# Nanobody substitutions against a Eubacteriales spore coat protein

Target spore coat protein: MQQMQQNNQPIQQGQAMLTSKNLTILEDMLNYESLNYKKLDMYAQNCNDPQLKDICNKAAQLHKQHFNMLFNYLNSHNKPAQQQ

Starting nanobody, numbered sequentially: QVKLQQSGGGLVQPGGSLRLSCAASESISGYYIMGWYRQAPGNQRELVATITSSGRTDYADSVKGRFTISRDNAKNTVYLQMNNLEPGDTAVYYCNLEVFTASGSVDDYWGQGTQVTVSS

Co-folded model of the target and the binder:
């Protein structure tokens, strides 16, 4: 099926609408949160100070929570067949 | 369960090139990050390069401009092209896959490790 090219016109699906610009921003945010989760998890594993290790683990979990919020938003607003 | 099969390591002279491969046993749906860590004896593990399910890449500063990560979705495989190799690149390279699930958990998979040795 036809895929929308890169432009600012909204993709209409009978649900919420995401423009190609907003979808790009959302994907960048997902990449940011998932990468920071991965890096902080690594820092926690490599850290030998218990207090700093705990801080890194907690920071990693916050990034995972933020990722999940964004991912759920994406799934509720970017239903199939209307993509760019 | 997803299994990661690595290949492509070995011995190479300084300035040489190697290409590492990491093949997943099945296609991965949803959002994921795949890439490589490396660890030399006596050193901490280092994140080297990543590629997400959307195609975004990230590199450690020590390998930027020399290493390139890429993906072939038809083969469920990621590649690490390593150019202009230096003795400091000597390590065991581990492929990693993290899958972000709808339940909010992260499923974590590791390859078996591939030795890369850069020596004259």
């Amino acid at each position: 099926m036809q895929q929308m090219q890169q432009n600012n016109q909204p993709i209409q699906q009978g649900q919420a609408m995401l423009t190609s610009k907003n979808l790009t921003i959302l994907e960048d945010m997902l990449n940011y949160e998932s990468l920071n989760y991965k890096k902080l998890d690594m820092y926690a594993q490599n850290c030998n100070d218990p207090q700093l290790k705990d801080i890194c683990n907690k920071a990693a979990q916050l990034h995972k929570q933020h990722f999940n919020m964004l991912f759920n938003y994406l799934n509720s607003h970017n239903k199939p067949a209307q993509q760019q | 369960q997803v299994k990661l099969q690595q290949s492509g390591g070995g011995l190479v002279q300084p300035g040489g090139s190697l290409r590492l491969s990491c093949a997943a046993s099945e296609s991965i749906s949803g959002y994921y990050i795949m890439g490589w860590y490396r660890q030399a004896p006596g050193n901490q593990r280092e994140l080297v390069a990543t590629i997400t399910s959307s195609g975004r890449t990230d590199y450690a500063d020590s390998v930027k401009g020399r290493f390139t990560i890429s993906r072939d979705n038809a083969k469920n495989t990621v590649y690490l092209q390593m150019n202009n190799l230096e003795p400091g690149d000597t390590a065991v390279y581990y492929c990693n896959l993290e899958v972000f699930t709808a339940s909010g958990s992260v499923d974590d998979y590791w390859g078996q490790g591939t030795q890369v040795t850069v020596s004259s």

All structures and binding outcomes were computed rather than measured.

## Tyrosine 31 to leucine, glutamate 98 to tyrosine, phenylalanine 100 to leucine

Tyr31 (CDR1) lay against target Leu30, Ser34, Phe67 and Phe71 and hydrogen-bonded to Asn31 and Ser34. In CDR3, Glu98 paired with target Lys38, and Phe100 contacted Ser34, Tyr37 and Phe67. Against the starting design, the first incumbent, predicted binding was judged worse. No reliable pose emerged, and the substitutions' effects could not be separated.

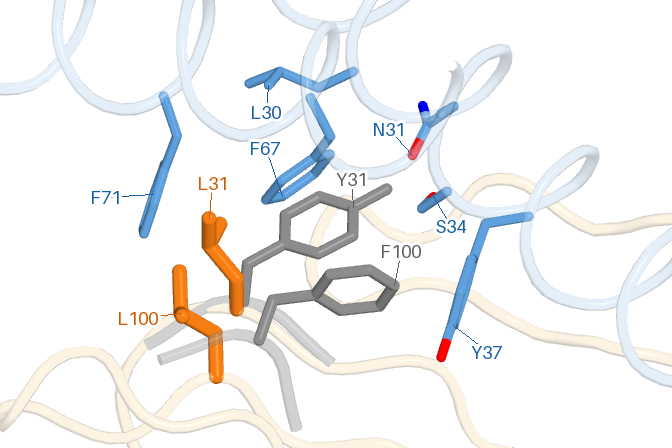
Leucines 31 and 100 overlaid on the earlier pose near target Ser34, Phe67 and Phe71, with old side chains gray, new ones orange and target residues blue. These views use one predicted model apiece and draw its polar contacts as dashes; the text follows the consensus of the predictions, so the two can differ.

## Aspartate 58 to serine

Asp58 (CDR2) contacted target Leu35 and formed a salt bridge with Lys39. The substitution was a predicted downgrade to binding. The pose was uncertain, but serine may have been too short to reach Leu35.

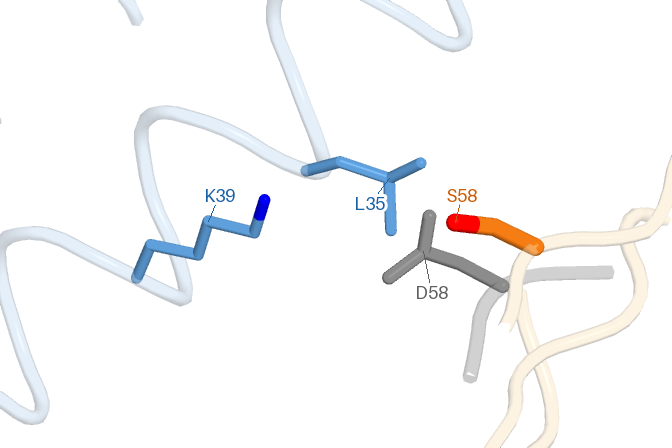
Aspartate 58 to serine, with target Leu35 and Lys39.

## Threonine 101 to histidine

Thr101 (CDR3) had no consistent target contact. Histidine rendered the binder more potent in prediction, and this design became the incumbent. His101 only grazed target Phe71 while contacts shifted elsewhere, leaving the gain without a clear explanation.

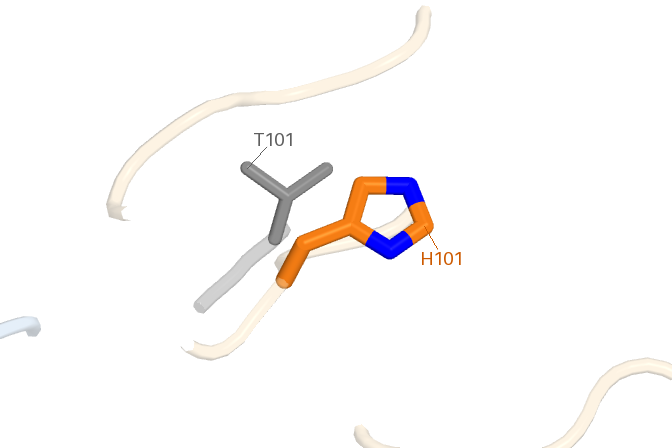
Threonine 101 to histidine, with no target residue near enough to draw.

## Glycine 104 to tyrosine

Gly104 (CDR3) lightly touched target Lys64 and Asn68. Predicted binding under this substitution was severely impaired. No dependable pose resulted; the loop may have needed glycine's flexibility or small size.

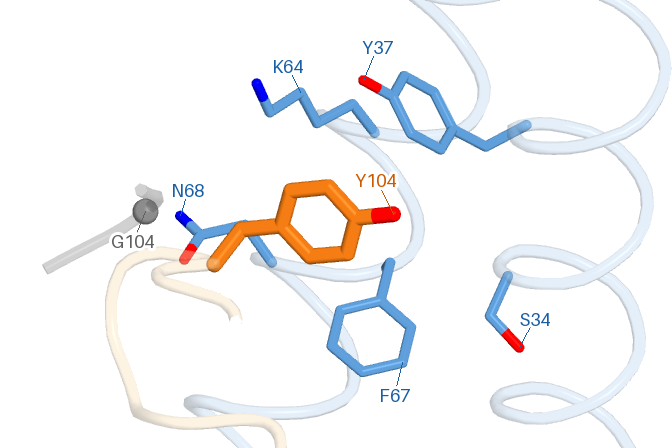
Glycine 104 to tyrosine, with target Tyr37, Lys64, Phe67 and Asn68.

## Phenylalanine 100 to tyrosine

Phe100 rested against target Ser34, Tyr37 and Phe67. Scored against the incumbent, the variant had worse predicted binding. It could not be placed reliably, perhaps because this largely aromatic patch accommodated an added hydroxyl poorly.

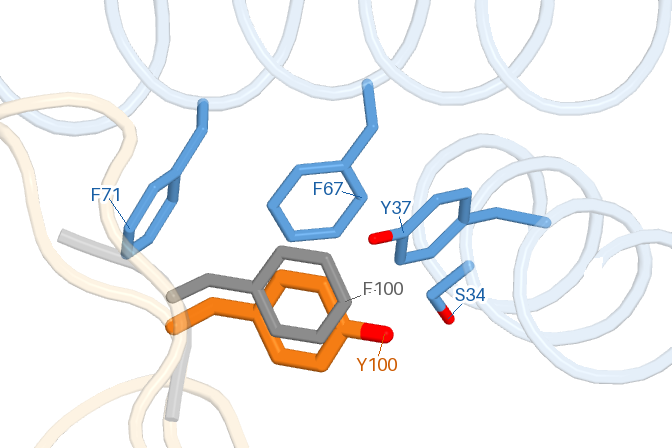
Phenylalanine 100 to tyrosine, with target Ser34, Tyr37, Phe67 and Phe71.

## Glutamate 98 to serine

Glu98 formed a salt bridge with target Lys38 but sat near the similarly charged Asp41. Serine was a large upgrade to predicted binding and was carried forward. Ser98 nestled against Lys38 and hydrogen-bonded to it, while the backbones of binder His101 and Ala102 gained hydrogen bonds to target Asn68. A small neutral side chain probably relieved repulsion from Asp41 and let CDR3 settle.

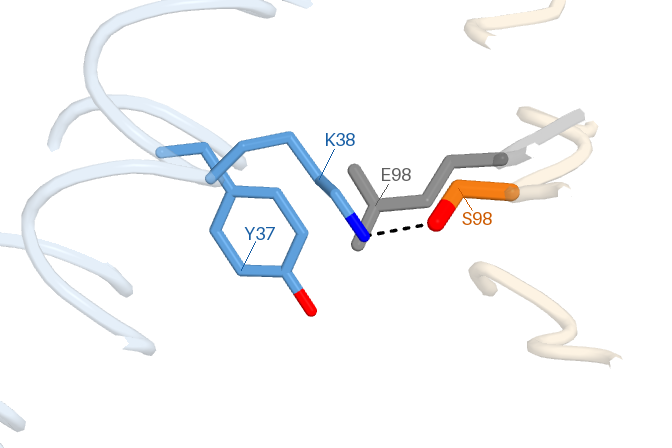
Glutamate 98 to serine, with target Tyr37 and Lys38.

## Glycine 30 to serine, serine 103 to aspartate, glycine 104 to proline

Gly30 (CDR1) made no lasting contact. In CDR3, Ser103 brushed target Asn68, and Gly104 brushed Lys64 and Asn68. The substitutions rendered the binder less potent in prediction. Ser30 grazed target Phe71, Asp103 lost contact, and Pro104 kept glycine's light contacts. Backbone hydrogen bonds from CDR3 to target Asn68 and Asn72 disappeared, suggesting a distorted loop, although no substitution was isolated.

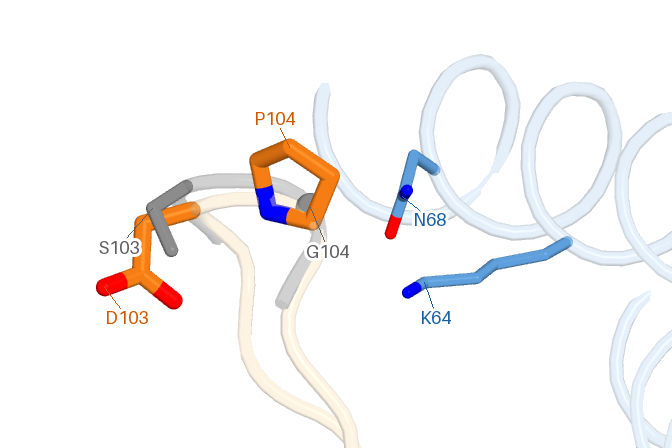
Serine 103 to aspartate and glycine 104 to proline, with target Lys64 and Asn68.

## Aspartate 58 to asparagine

Asp58 still engaged target Leu35 and Lys39. Predicted binding under this substitution was essentially preserved, and the incumbent stayed. Asn58 kept the Leu35 contact without the salt bridge. Taken with the serine result, this suggested that size and shape mattered more here than charge.

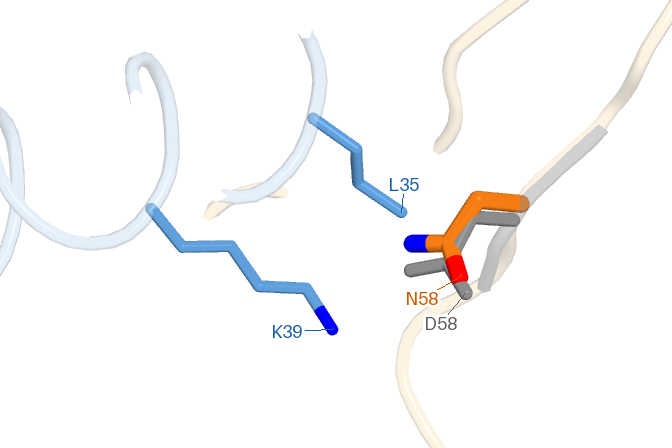
Aspartate 58 to asparagine, with target Leu35 and Lys39.

## Glycine 30 to serine, serine 54 to arginine, phenylalanine 100 to valine

Gly30 lacked stable contacts, Ser54 (CDR2) hydrogen-bonded to target Glu27 and Asn31, and Phe100 met Ser34, Tyr37 and Phe67. The variant's predicted binding was judged far worse than the incumbent's. No trustworthy pose was obtained. Losing the ring at position 100 was one plausible cause, but the other substitutions could have contributed.

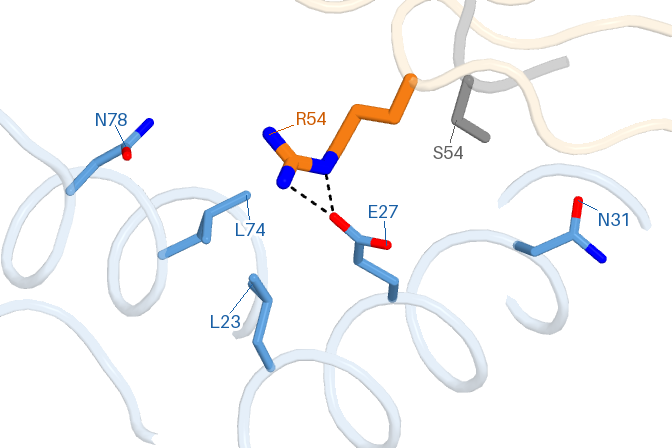
Serine 54 to arginine, with target Leu23, Glu27 and Asn31.

## Tyrosine 31 to asparagine

Tyr31 covered target Leu30, Ser34, Phe67 and Phe71, with hydrogen bonds to Asn31 and Ser34. The substitution was a large downgrade to predicted binding. The binder's asparagine retained only the contacts with the phenylalanines, and CDR3 lost its backbone bonds to target Asn68. A short polar side chain apparently could not fill this mostly hydrophobic site.

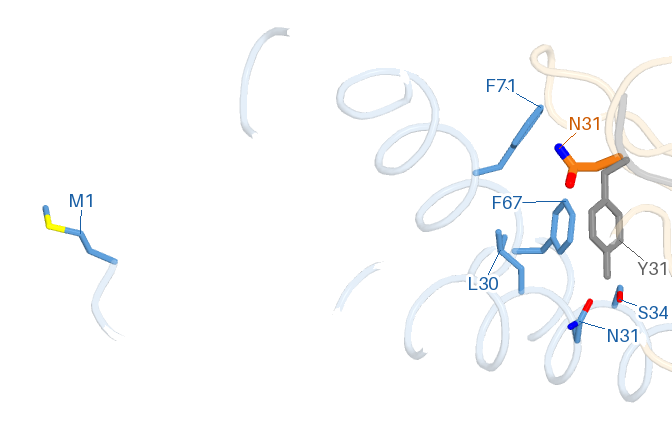
Tyrosine 31 to asparagine, with target Leu30, Ser34, Phe67 and Phe71.

## Tyrosine 31 to phenylalanine, threonine 50 to leucine, serine 54 to leucine

Tyr31 occupied the same site. In CDR2, Thr50 scarcely reached target Leu35, and Ser54 hydrogen-bonded to Glu27 and Asn31. Together the substitutions rendered the binder more potent in prediction, and all were carried forward. Phe31 kept tyrosine's packing without its hydrogen bonds. Leu50 lay against target Leu35 and Lys38, and Leu54 against Glu27 and Asn31. Binder Ile33 and Thr52 also gained contact with Leu35. Broader nonpolar contact probably outweighed the lost hydrogen bonds, though no single substitution could be credited.

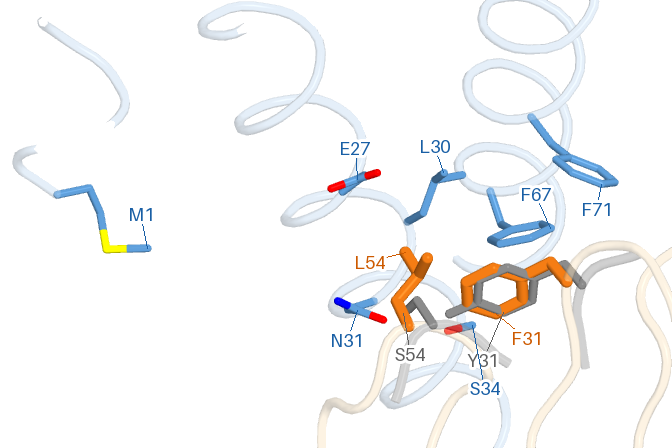
Tyrosine 31 to phenylalanine and serine 54 to leucine, with target Glu27, Leu30, Asn31, Phe67 and Phe71.

## Threonine 52 to histidine, alanine 102 to histidine, glycine 104 to glutamine

Thr52 (CDR2) hydrogen-bonded to target Asn31 and touched Leu35. The Ala102 backbone bonded to target Asn68 and Asn72, and Gly104 skimmed Lys64 and Asn68. Predicted binding was severely impaired. No reliable pose emerged. Every replacement added bulk, so crowding was plausible but could not be localized.

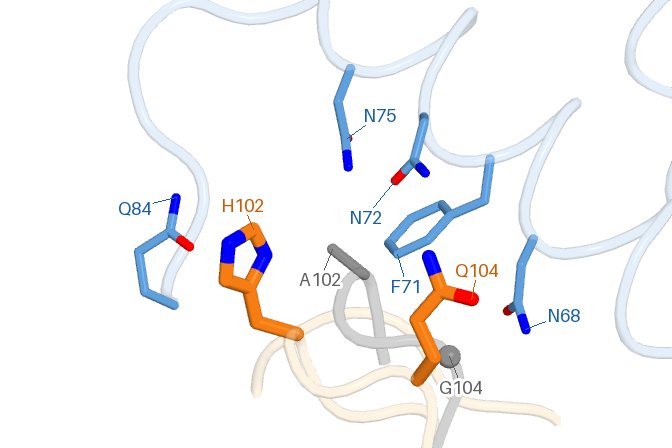
Alanine 102 to histidine and glycine 104 to glutamine, with target Asn68, Phe71 and Asn72.

## Phenylalanine 31 to serine

Phe31 spanned target Leu30, Ser34, Phe67 and Phe71. Scored against the incumbent, the variant had worse predicted binding. Ser31 reached only the phenylalanines, as asparagine had, again suggesting that the site needed a large ring.

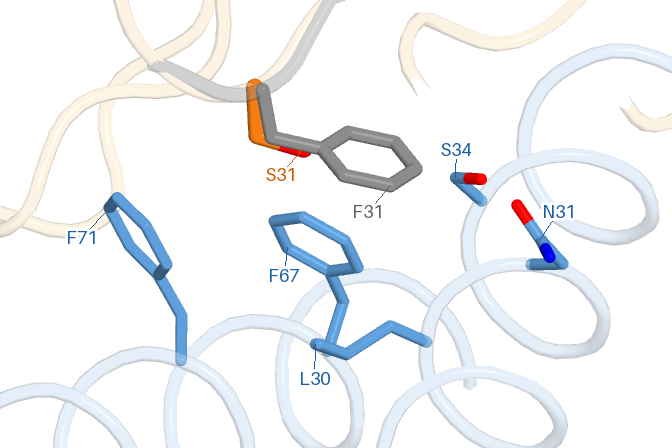
Phenylalanine 31 to serine, with target Leu30, Ser34, Phe67 and Phe71.

## Asparagine 96 to isoleucine

Asn96 (CDR3) hydrogen-bonded to target Lys38. Isoleucine was roughly neutral for predicted binding and was not retained. It made only marginal contact with Lys38, so the hydrogen bond appeared dispensable, perhaps because that lysine had other partners.

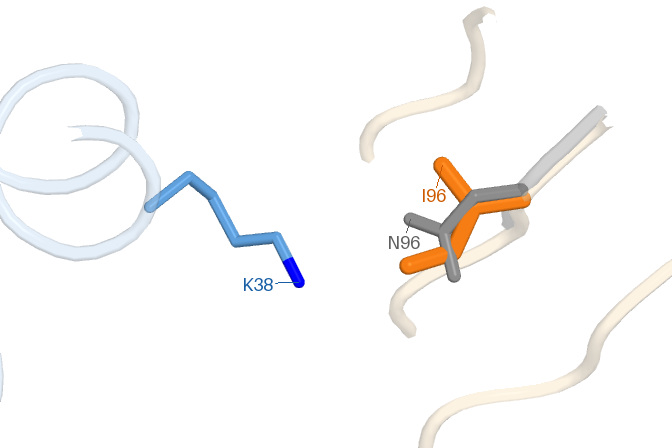
Asparagine 96 to isoleucine, with target Lys38.

## Histidine 101 to phenylalanine

His101 hydrogen-bonded through its backbone to target Asn68. Phenylalanine rendered the binder neither more nor less potent in prediction, and histidine was kept. Phe101 only grazed target Asn68 and Phe71. Either ring seemed acceptable at this peripheral position.

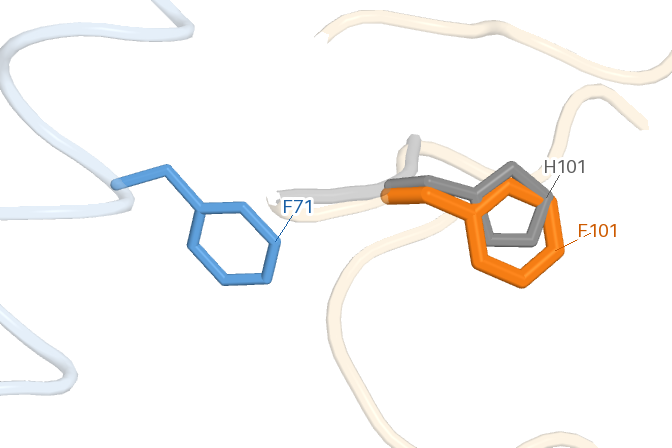
Histidine 101 to phenylalanine, with the old binder overlaid on the new pose near target Phe71.

## Serine 98 to threonine

Ser98 touched and hydrogen-bonded to target Lys38. Predicted binding under this substitution was essentially preserved, and the incumbent stayed. Thr98 kept both interactions, consistent with a preference for a small, neutral hydroxyl side chain.

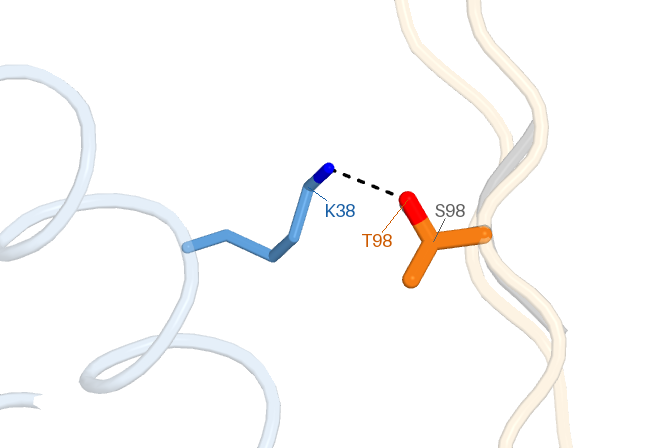
Serine 98 to threonine, with target Lys38.

## Final design and target preferences

The best design carried Phe31, Leu50, Leu54, Ser98 and His101. Its interface was modelled confidently, and its predicted binding was far better than the starting design's.

Final sequence: QVKLQQSGGGLVQPGGSLRLSCAASESISGFYIMGWYRQAPGNQRELVALITSLGRTDYADSVKGRFTISRDNAKNTVYLQMNNLEPGDTAVYYCNLSVFHASGSVDDYWGQGTQVTVSS

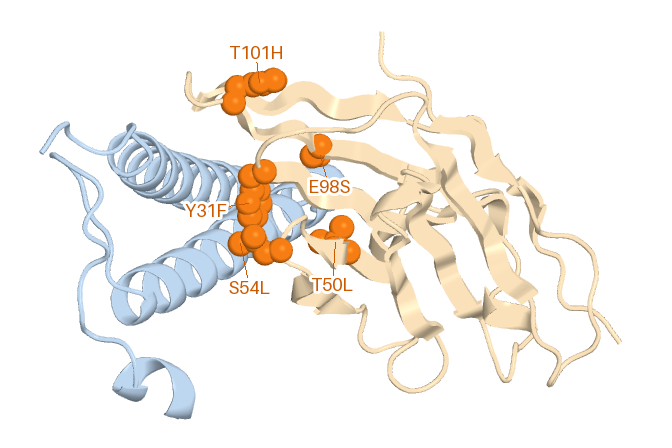
The final complex, with the target pale blue, the binder pale orange and the substituted side chains as orange spheres.

The predictions favored aromatic rings at binder positions 31 and 100, covering the helical surface formed by target Leu30, Ser34, Tyr37, Phe67 and Phe71. Position 31 accepted tyrosine or phenylalanine, whereas position 100 preferred phenylalanine. Near target Lys38 and Asp41, they favored serine or threonine at binder position 98. In CDR2 they favored aspartate or asparagine at 58 against target Leu35, and leucines at 50 and 54, tested only together with Phe31. Histidine or phenylalanine suited position 101, in a loop whose backbone met target Asn68 and Asn72.

The predictions disfavored small polar residues at binder position 31, serine at 58 and glutamate at 98. Every design that replaced Phe100 or Gly104 also fared worse, although only the tyrosine replacements were tested alone.